User: The chosen site on this pectinesterase poses a mixed problem: greasy side chains on a strand surface, with arginines, glutamines and a histidine set among and around them. A binder has to cover the grease without stranding the charges. The starting point is a two-helix face on a 90-residue minibinder.
Target sequence: MLVGDGIGKTIITGSKSVGGGTTTFRSATVAAVGDGFIAQDITFRNTAGAKNHQAVALRSGSDLSVFYRCSFEGYQDTLYVHSDRQFYRECNIYGTVDFIFGNAAAVFQNCNIFARNPPNKVNTITAQGRTDANQNTGISIHNSRGFGRLGFETGPELG
Starting binder: DFFKYFDKSRSLSFNLMKEYSKKFTKDDEITDKFYDILFSIFLSNNKAAVIINKMRKSGDYSDKELLDKNIKIFNDSFKSFISAYKEYTQ

A model of the two together, with the target as the first chain:
Amino acid sequence: MLVGDGIGKTIITGSKSVGGGTTTFRSATVAAVGDGFIAQDITFRNTAGAKNHQAVALRSGSDLSVFYRCSFEGYQDTLYVHSDRQFYRECNIYGTVDFIFGNAAAVFQNCNIFARNPPNKVNTITAQGRTDANQNTGISIHNSRGFGRLGFETGPELG
Amino acid sequence: DFFKYFDKSRSLSFNLMKEYSKKFTKDDEITDKFYDILFSIFLSNNKAAVIINKMRKSGDYSDKELLDKNIKIFNDSFKSFISAYKEYTQ
Repeated sequence: MLVGDGIGKTIITGSKSVGGGTTTFRSATVAAVGDGFIAQDITFRNTAGAKNHQAVALRSGSDLSVFYRCSFEGYQDTLYVHSDRQFYRECNIYGTVDFIFGNAAAVFQNCNIFARNPPNKVNTITAQGRTDANQNTGISIHNSRGFGRLGFETGPELG
Repeated sequence: DFFKYFDKSRSLSFNLMKEYSKKFTKDDEITDKFYDILFSIFLSNNKAAVIINKMRKSGDYSDKELLDKNIKIFNDSFKSFISAYKEYTQ
């Protein structure tokens, strides 16, 4: 269980990237493993920069994990929802390309999603790989706001 | 036993939150009330499970008061869920 003093007050930082010679999987600043991982009031950051390609701030393969009042800050591949069931509430997610991705059954509620300037002028918020037709996976977004090149939105949902 | 019930409630609360996210993608006061209660059940359950596992593996009981607090939150949130469900269905 990781509990910080608030977004921007407790920050865990890394700078590993595919461009820097590692894999997407191994680039994670923090890897949440074991069932029921809890993070609250903390920032996860990867500072590798947009031109360094895949650079993960947090990877979670923790079944029934919860992230509450957290920030996930990076560029490409910021938040790796790798596997199993995950819940994100009142979180901020920053990225450029595929910055919420993976095969988890992940729910994002009351989150703020910030699109940063990408190197190739193309943003993608979500990318989901299903390699097994029987997987019960999916990224569900509820009552969340998007920001970035689309301007500020004050509405409760991202379509 | 208590631990089997506790694990089942954690999975159930997650599945209910996920199901509501799929069906109710717009802001809705009723949906938000159920989300808050279900999230309280889910979070308190996860915290209690982590503390119990730490106590069992290491013999460190320093978090006993935090455990008791989260068990109380879980029980109170479960009661709130039942009350909200009865109110919704009347």
How does it meet the site?

Model: Binder Phe14, Met17, Phe39, Phe42 and Leu43 cover target Leu64, Val66, Tyr68 and Phe87. Around them, binder Asp36 forms a salt bridge with target Arg89, Lys47 hydrogen-bonds to Gln40, and Tyr35 lies against Gln109 and His142. Everything said here about binding, structures and outcomes alike, is inferred from computed models; nothing has been measured.

User: Round one is F24E/F39N, in the loop after helix 1 and on helix 2. What happens?

Model: The pair is predicted to impair binding severely, so the template stays as it was. Phe39 lies against target Val66, Tyr68, Phe87 and Arg89, while Phe24 uses its backbone to hydrogen-bond His142. With Glu24 and Asn39, the model no longer places the binder reliably. Small, polar Asn39 probably covers the greasy patch poorly, but the two substitutions cannot be separated.

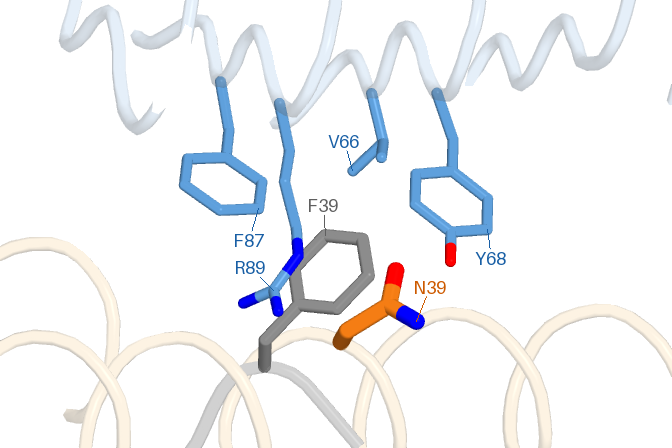
F39N beside target Val66, Tyr68, Phe87 and Arg89, with the old side chain gray, the new one orange and target residues blue. Each close-up shows one of several predicted models, with close polar atoms joined by dashes; the text counts only contacts that most of the models share.

User: Next, K22E/Y35K, near the end of helix 1 and on helix 2?

Model: This pair is predicted to strengthen binding and becomes the new template. Lys22 only grazes target Ser140, whereas Glu22 rests on His142. Tyr35 touches Gln109 and His142; Lys35 keeps Gln109 alone. Binder Ser21 gains hydrogen bonds to both target residues, though Phe24 and Asn46 each lose one. Perhaps charged, flexible side chains suit this polar edge, but credit belongs to the pair.

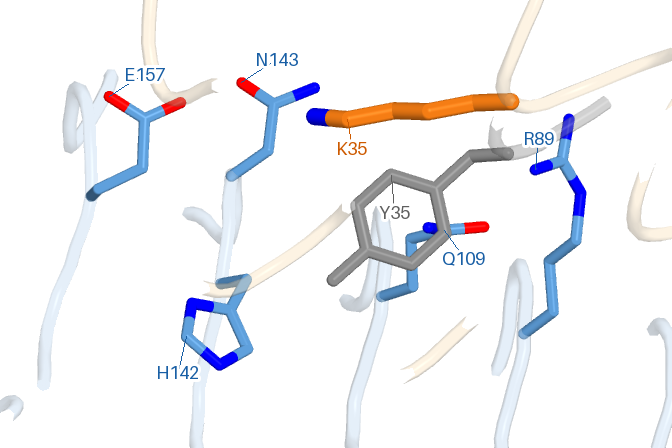
Y35K near target Arg89, Gln109, His142, Asn143 and Glu157.

User: On that template, what about R10Y/F39S, on helices 1 and 2?

Model: It is expected to hurt badly, and it is not carried forward. Arg10 covers target Leu64, and Phe39 again spans Val66, Tyr68, Phe87 and Arg89. The model finds no dependable placement for the variant. Serine is far smaller than phenylalanine, which likely leaves the patch underfilled; what Tyr10 contributes is unknown.

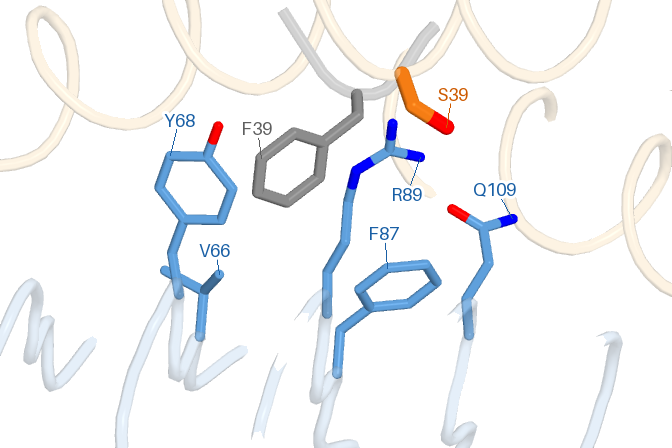
F39S, laid onto the earlier design's pose, near target Val66, Tyr68, Phe87, Arg89 and Gln109.

User: M17F puts an aromatic ring in the middle of helix 1. Does it suit the site?

Model: It is predicted to be strongly damaging, so the template is unchanged. Met17 lies on target Phe87; Phe17 keeps that contact and adds Gln109. Elsewhere, Glu22 loses His142 and Leu43 loses Val66, while Asn46 gains a hydrogen bond to the backbone of Leu64. The bulkier, stiffer ring may disturb its neighbours.

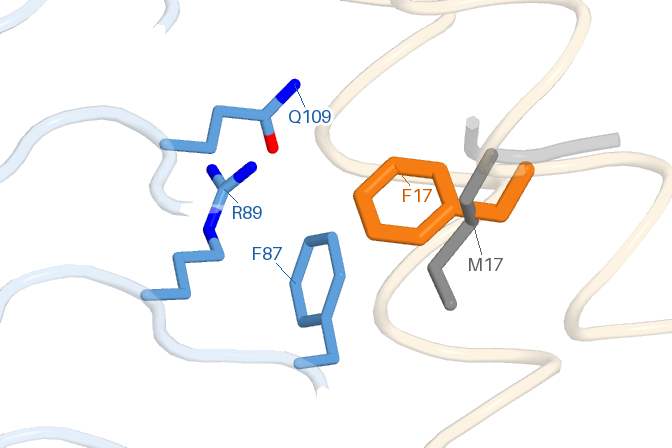
M17F near target Phe87, Arg89 and Gln109.

User: E22R/V50T changes the far end of helix 1 and a site on helix 2. How does it fare?

Model: The pair is predicted to weaken binding, and the template stands. Glu22 sits against target His142, but Arg22 turns to Ala133. Val50 lightly brushes Met1, Gly36 and Ile38; Thr50 retains only Met1. Asn46 gains a hydrogen bond to Leu64's backbone, which evidently doesn't compensate. More polar Thr50 may suit Ile38 less well, though neither substitution can be blamed alone.

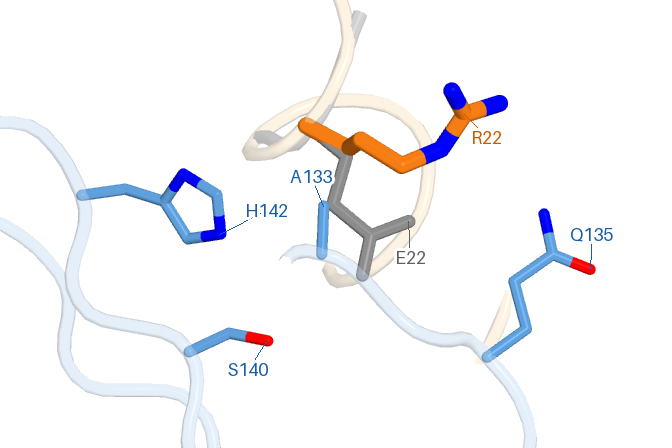
E22R near target Ala133, Gln135, Ser140 and His142.

User: Now F14Q/K35I, which makes one helix 1 position polar and one helix 2 position greasy?

Model: It is expected to reduce affinity greatly and is dropped. Phe14 spans target Leu64, Arg85, Gln86 and Phe87; Gln14 keeps only Leu64 and Arg85. Ile35 gains Phe87, Val107 and His142 beside Gln109, yet the whole binder shifts. Several polar contacts form, while Ser11 loses its hydrogen bond to Arg85. Losing the aromatic ring at 14 is a plausible cause, but the pair hides each share.

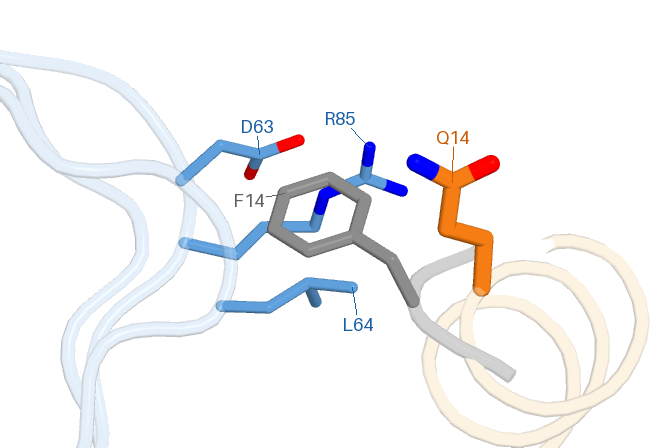
F14Q, with the old binder laid onto the new pose, near target Asp63, Leu64 and Arg85.

User: N46Q lengthens a helix 2 side chain by one carbon. Is that enough to matter?

Model: Yes: it is predicted to be advantageous, and Gln46 joins the template. Asn46 touches target Ile38. Gln46 keeps that contact, adds Gly36 and hydrogen-bonds to the backbone of Leu64. The extra length probably helps the same amide group reach further. Asn15 also gains a hydrogen bond to Arg85, while Ser21 loses its contact with His142.

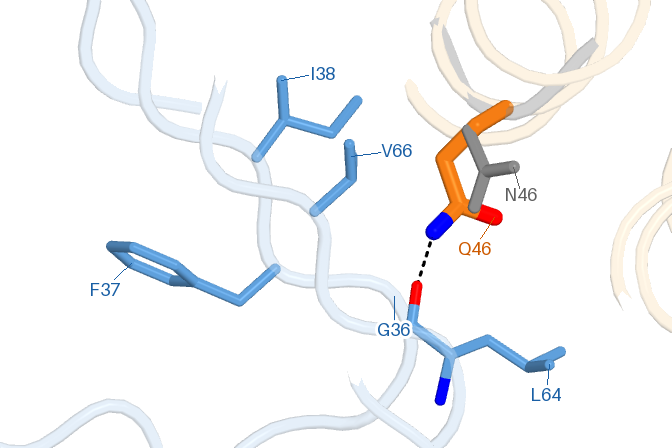
N46Q near target Gly36, Phe37, Ile38, Leu64 and Val66.

User: D36F swaps an acid for an aromatic on helix 2. What then?

Model: It is predicted to impair binding, so Asp36 remains. Asp36 makes a salt bridge with target Arg89; Phe36 lies on Arg89 and Tyr68 instead. Binder Asp32 picks up a salt bridge to Arg89 and a hydrogen bond to Asn110, but the result is still worse. An acid at 36 appears to answer the arginine better than a ring does.

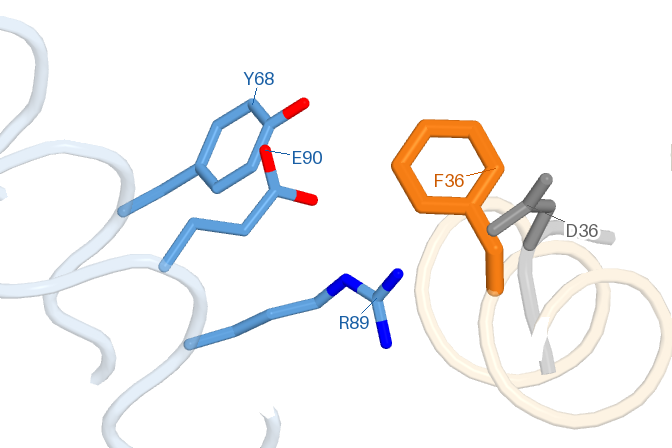
D36F near target Tyr68, Arg89 and Glu90.

User: S21M/F39V, on helices 1 and 2, keeps position 39 greasy. Does that work?

Model: It is predicted to be highly damaging and isn't kept. Ser21 hydrogen-bonds to target Gln109, and Phe39 covers Val66, Tyr68, Phe87 and Arg89. Neither new side chain can be placed with any certainty. Valine is greasy but much smaller than phenylalanine, so size may matter at 39; Met21 could also contribute.

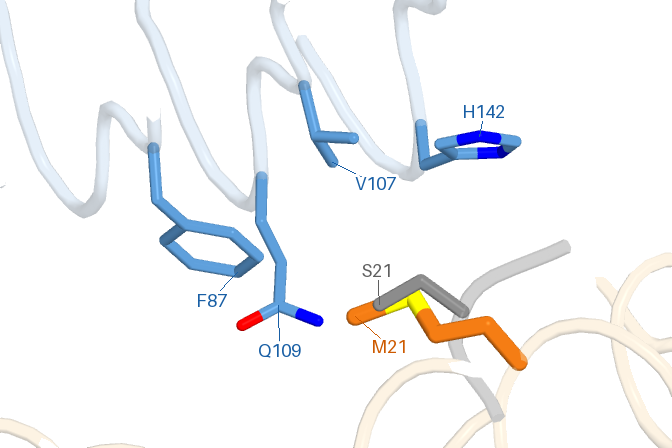
S21M, laid onto the earlier design's pose, near target Phe87, Val107, Gln109 and His142.

User: S11D places an acid early in helix 1. How does it do?

Model: It is expected to enhance affinity and enters the template. Ser11 hydrogen-bonds to target Arg85; Asp11 forms a salt bridge with it. Pairing opposite charges is the likely benefit. There are costs: Leu43 loses Val66, Gln46 loses its contacts with Gly36 and Ile38, and Asp36 comes near Glu90, which has the same charge.

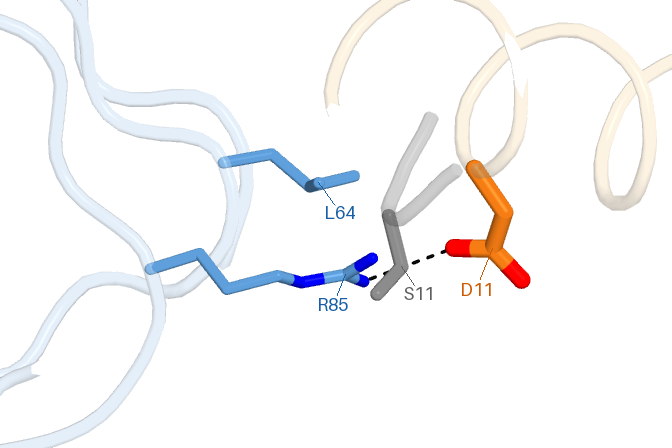
S11D, with the old binder laid onto the new pose, near target Leu64 and Arg85.

User: K18M trades a charge for grease on helix 1. Is that a gain?

Model: No, it is predicted to weaken binding markedly, and Lys18 stays. Lys18 lies along target Val107; Met18 covers Val107 and Phe87. Gln46 regains Gly36 and Ile38, and Asp36 moves clear of Glu90, though Val50 loses Ile38. On contacts alone this looks favourable, so they don't explain the drop.

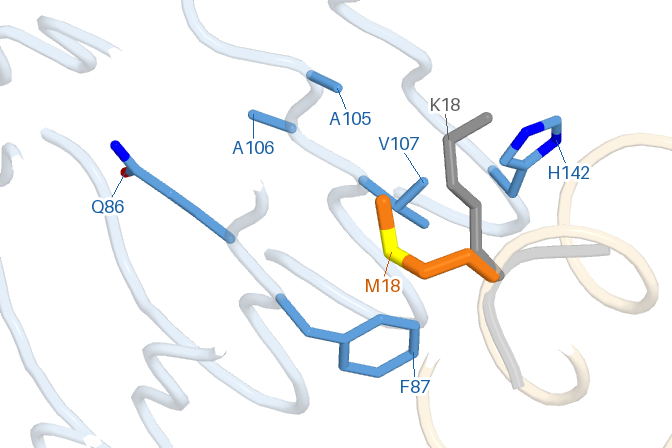
K18M near target Gln86, Phe87, Ala105, Ala106, Val107 and His142.

User: What about D32T/L43K, both on helix 2?

Model: The pair is predicted to be severely damaging, and the template holds. Residue 32 has no steady target contact before or after. Leu43 rests on target Tyr68; Lys43 does too, and also hydrogen-bonds to Gln40. Meanwhile, Lys47 loses its own hydrogen bond to Gln40. One lysine may simply be displacing the other, but the shares of the two substitutions remain unknown.

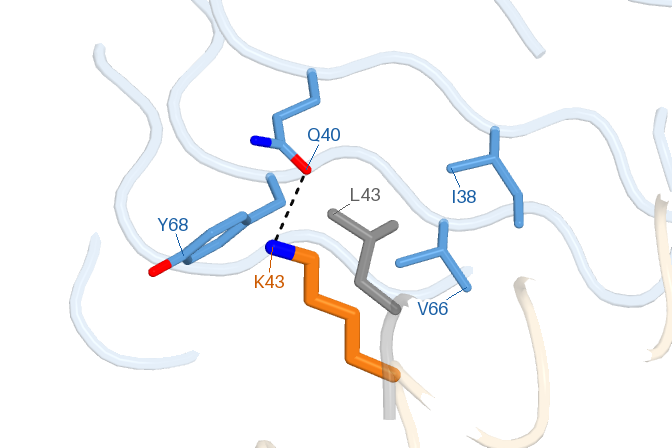
L43K near target Ile38, Gln40, Val66 and Tyr68.

User: K18M/S40D returns to position 18 with an added acid on helix 2. Any different?

Model: Binding is again predicted to suffer heavily, so neither change is kept. Met18 meets target Val107 and Phe87, as it does alone, while residue 40 has no steady target contact in either form. Arg10 loses Leu64 and Val50 loses Ile38. Those losses may contribute, but the contacts don't account for so large a fall.

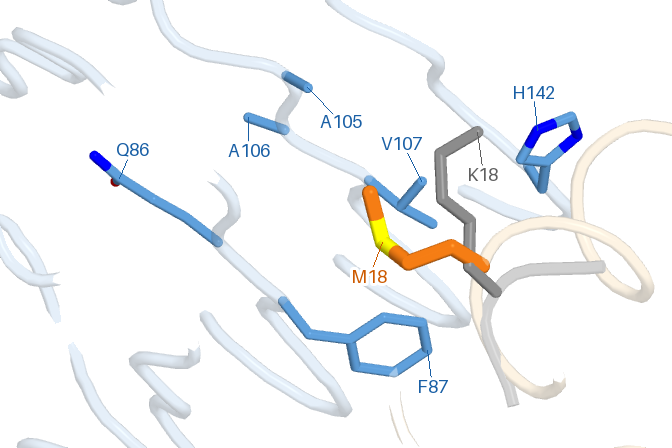
K18M, made together with S40D, near target Gln86, Phe87, Ala105, Ala106, Val107 and His142.

User: And K18M/F34R, with the partner now on helix 2?

Model: This combination is predicted to improve binding and becomes the template. Met18 now reaches target Arg85, Ala105 and Val107, where Lys18 touches only Val107. Phe14 adds Ser65 and Val66, and Ser21 meets Phe87. Residue 34 has no steady target contact as either Phe or Arg, yet Met18 alone fares badly. Arg34 therefore seems to matter indirectly, in a way the contacts don't reveal.

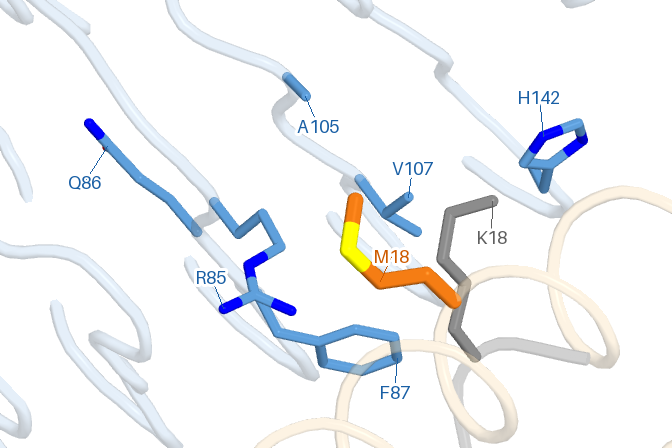
K18M, made together with F34R, near target Arg85, Gln86, Phe87, Ala105, Val107 and His142.

User: T25N adjusts the loop after helix 1. Does it register?

Model: It is predicted to be tolerated, with essentially no change, and the template keeps Thr25. Thr25 touches target His142; Asn25 does the same and adds a hydrogen bond. Both are small and polar, which may be why they serve about equally.

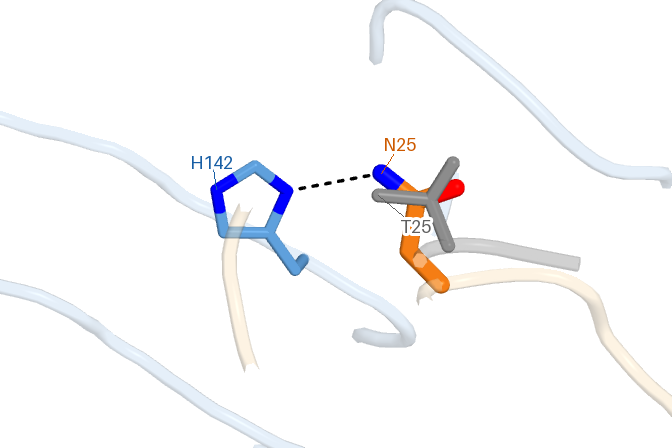
T25N beside target His142.

User: M17S/L43A shrinks one greasy side chain on each helix. What follows?

Model: It is expected to hurt, and the template is retained. Ser17 still touches target Phe87, as Met17 does, but Ala43 loses Leu43's contact with Tyr68. Thr25 also leaves His142. Arg10 and Lys57 gain salt bridges with Asp35, without rescuing the result. Lost greasy bulk is a likely reason, shared in unknown proportion.

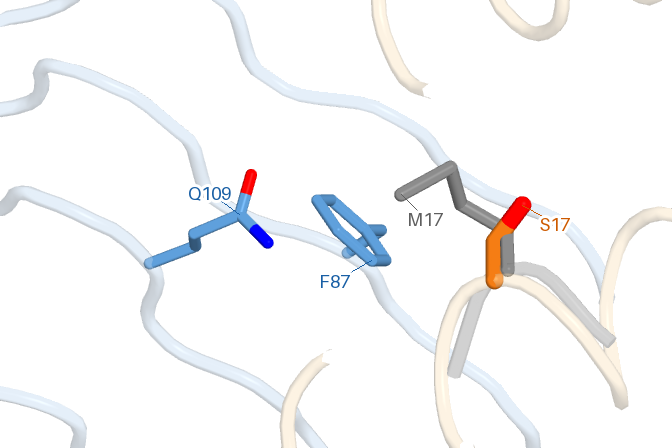
M17S near target Phe87 and Gln109.

User: E22Q removes the charge near the end of helix 1. Is it missed?

Model: Apparently not: predicted binding is about the same, and Glu22 stays in the template. Glu22 touches target Val107 and His142. Gln22 keeps Val107, loses His142 and gains a hydrogen bond to Ser140. That exchange may roughly balance.

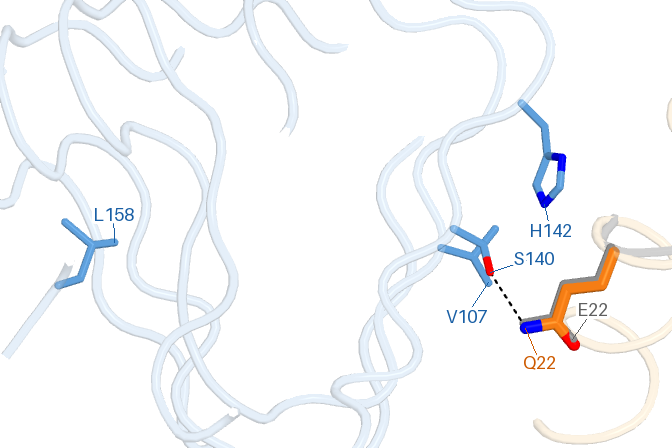
E22Q near target Val107, Ser140, His142 and Leu158.

User: Which design stands at the end?

Model: The best is the template from K18M/F34R, which also carries K22E/Y35K, N46Q and S11D. It is predicted to bind far better than the starting design.
Final binder: DFFKYFDKSRDLSFNLMMEYSEKFTKDDEITDKRKDILFSIFLSNQKAAVIINKMRKSGDYSDKELLDKNIKIFNDSFKSFISAYKEYTQ

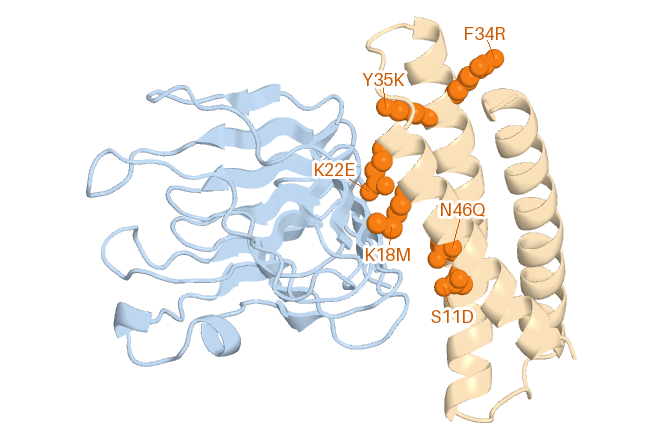
The whole final complex, with the target pale blue, the binder pale orange and side chains that differ from the start shown as orange spheres.

User: So what does this target want from a binder?

Model: The predictions favor a greasy centre of the right size. Keep Phe39 over target Val66, Tyr68, Phe87 and Arg89: Asn, Ser and Val all fail there, though always alongside a second substitution. Phe14 and Leu43 also look valuable, with the same caution. At 17, methionine is favored over phenylalanine, and probably over serine.

Around that centre, match the charges. Asp11 suits Arg85, and Asp36 suits Arg89 better than Phe does. Gln46 is favored over Asn for its reach to Leu64's backbone. Lys35 works at the Gln109 edge as part of a pair, and Lys47 serves Gln40. Near His142, position 22 accepts Glu or Gln, and position 25 accepts Thr or Asn.

Avoid trimming the central side chains, adding bulk at 17, or giving up the acid at 36. Treat Met18 as conditional: it is favored with Arg34, but not alone or with Asp40. More contacts do not guarantee a better prediction.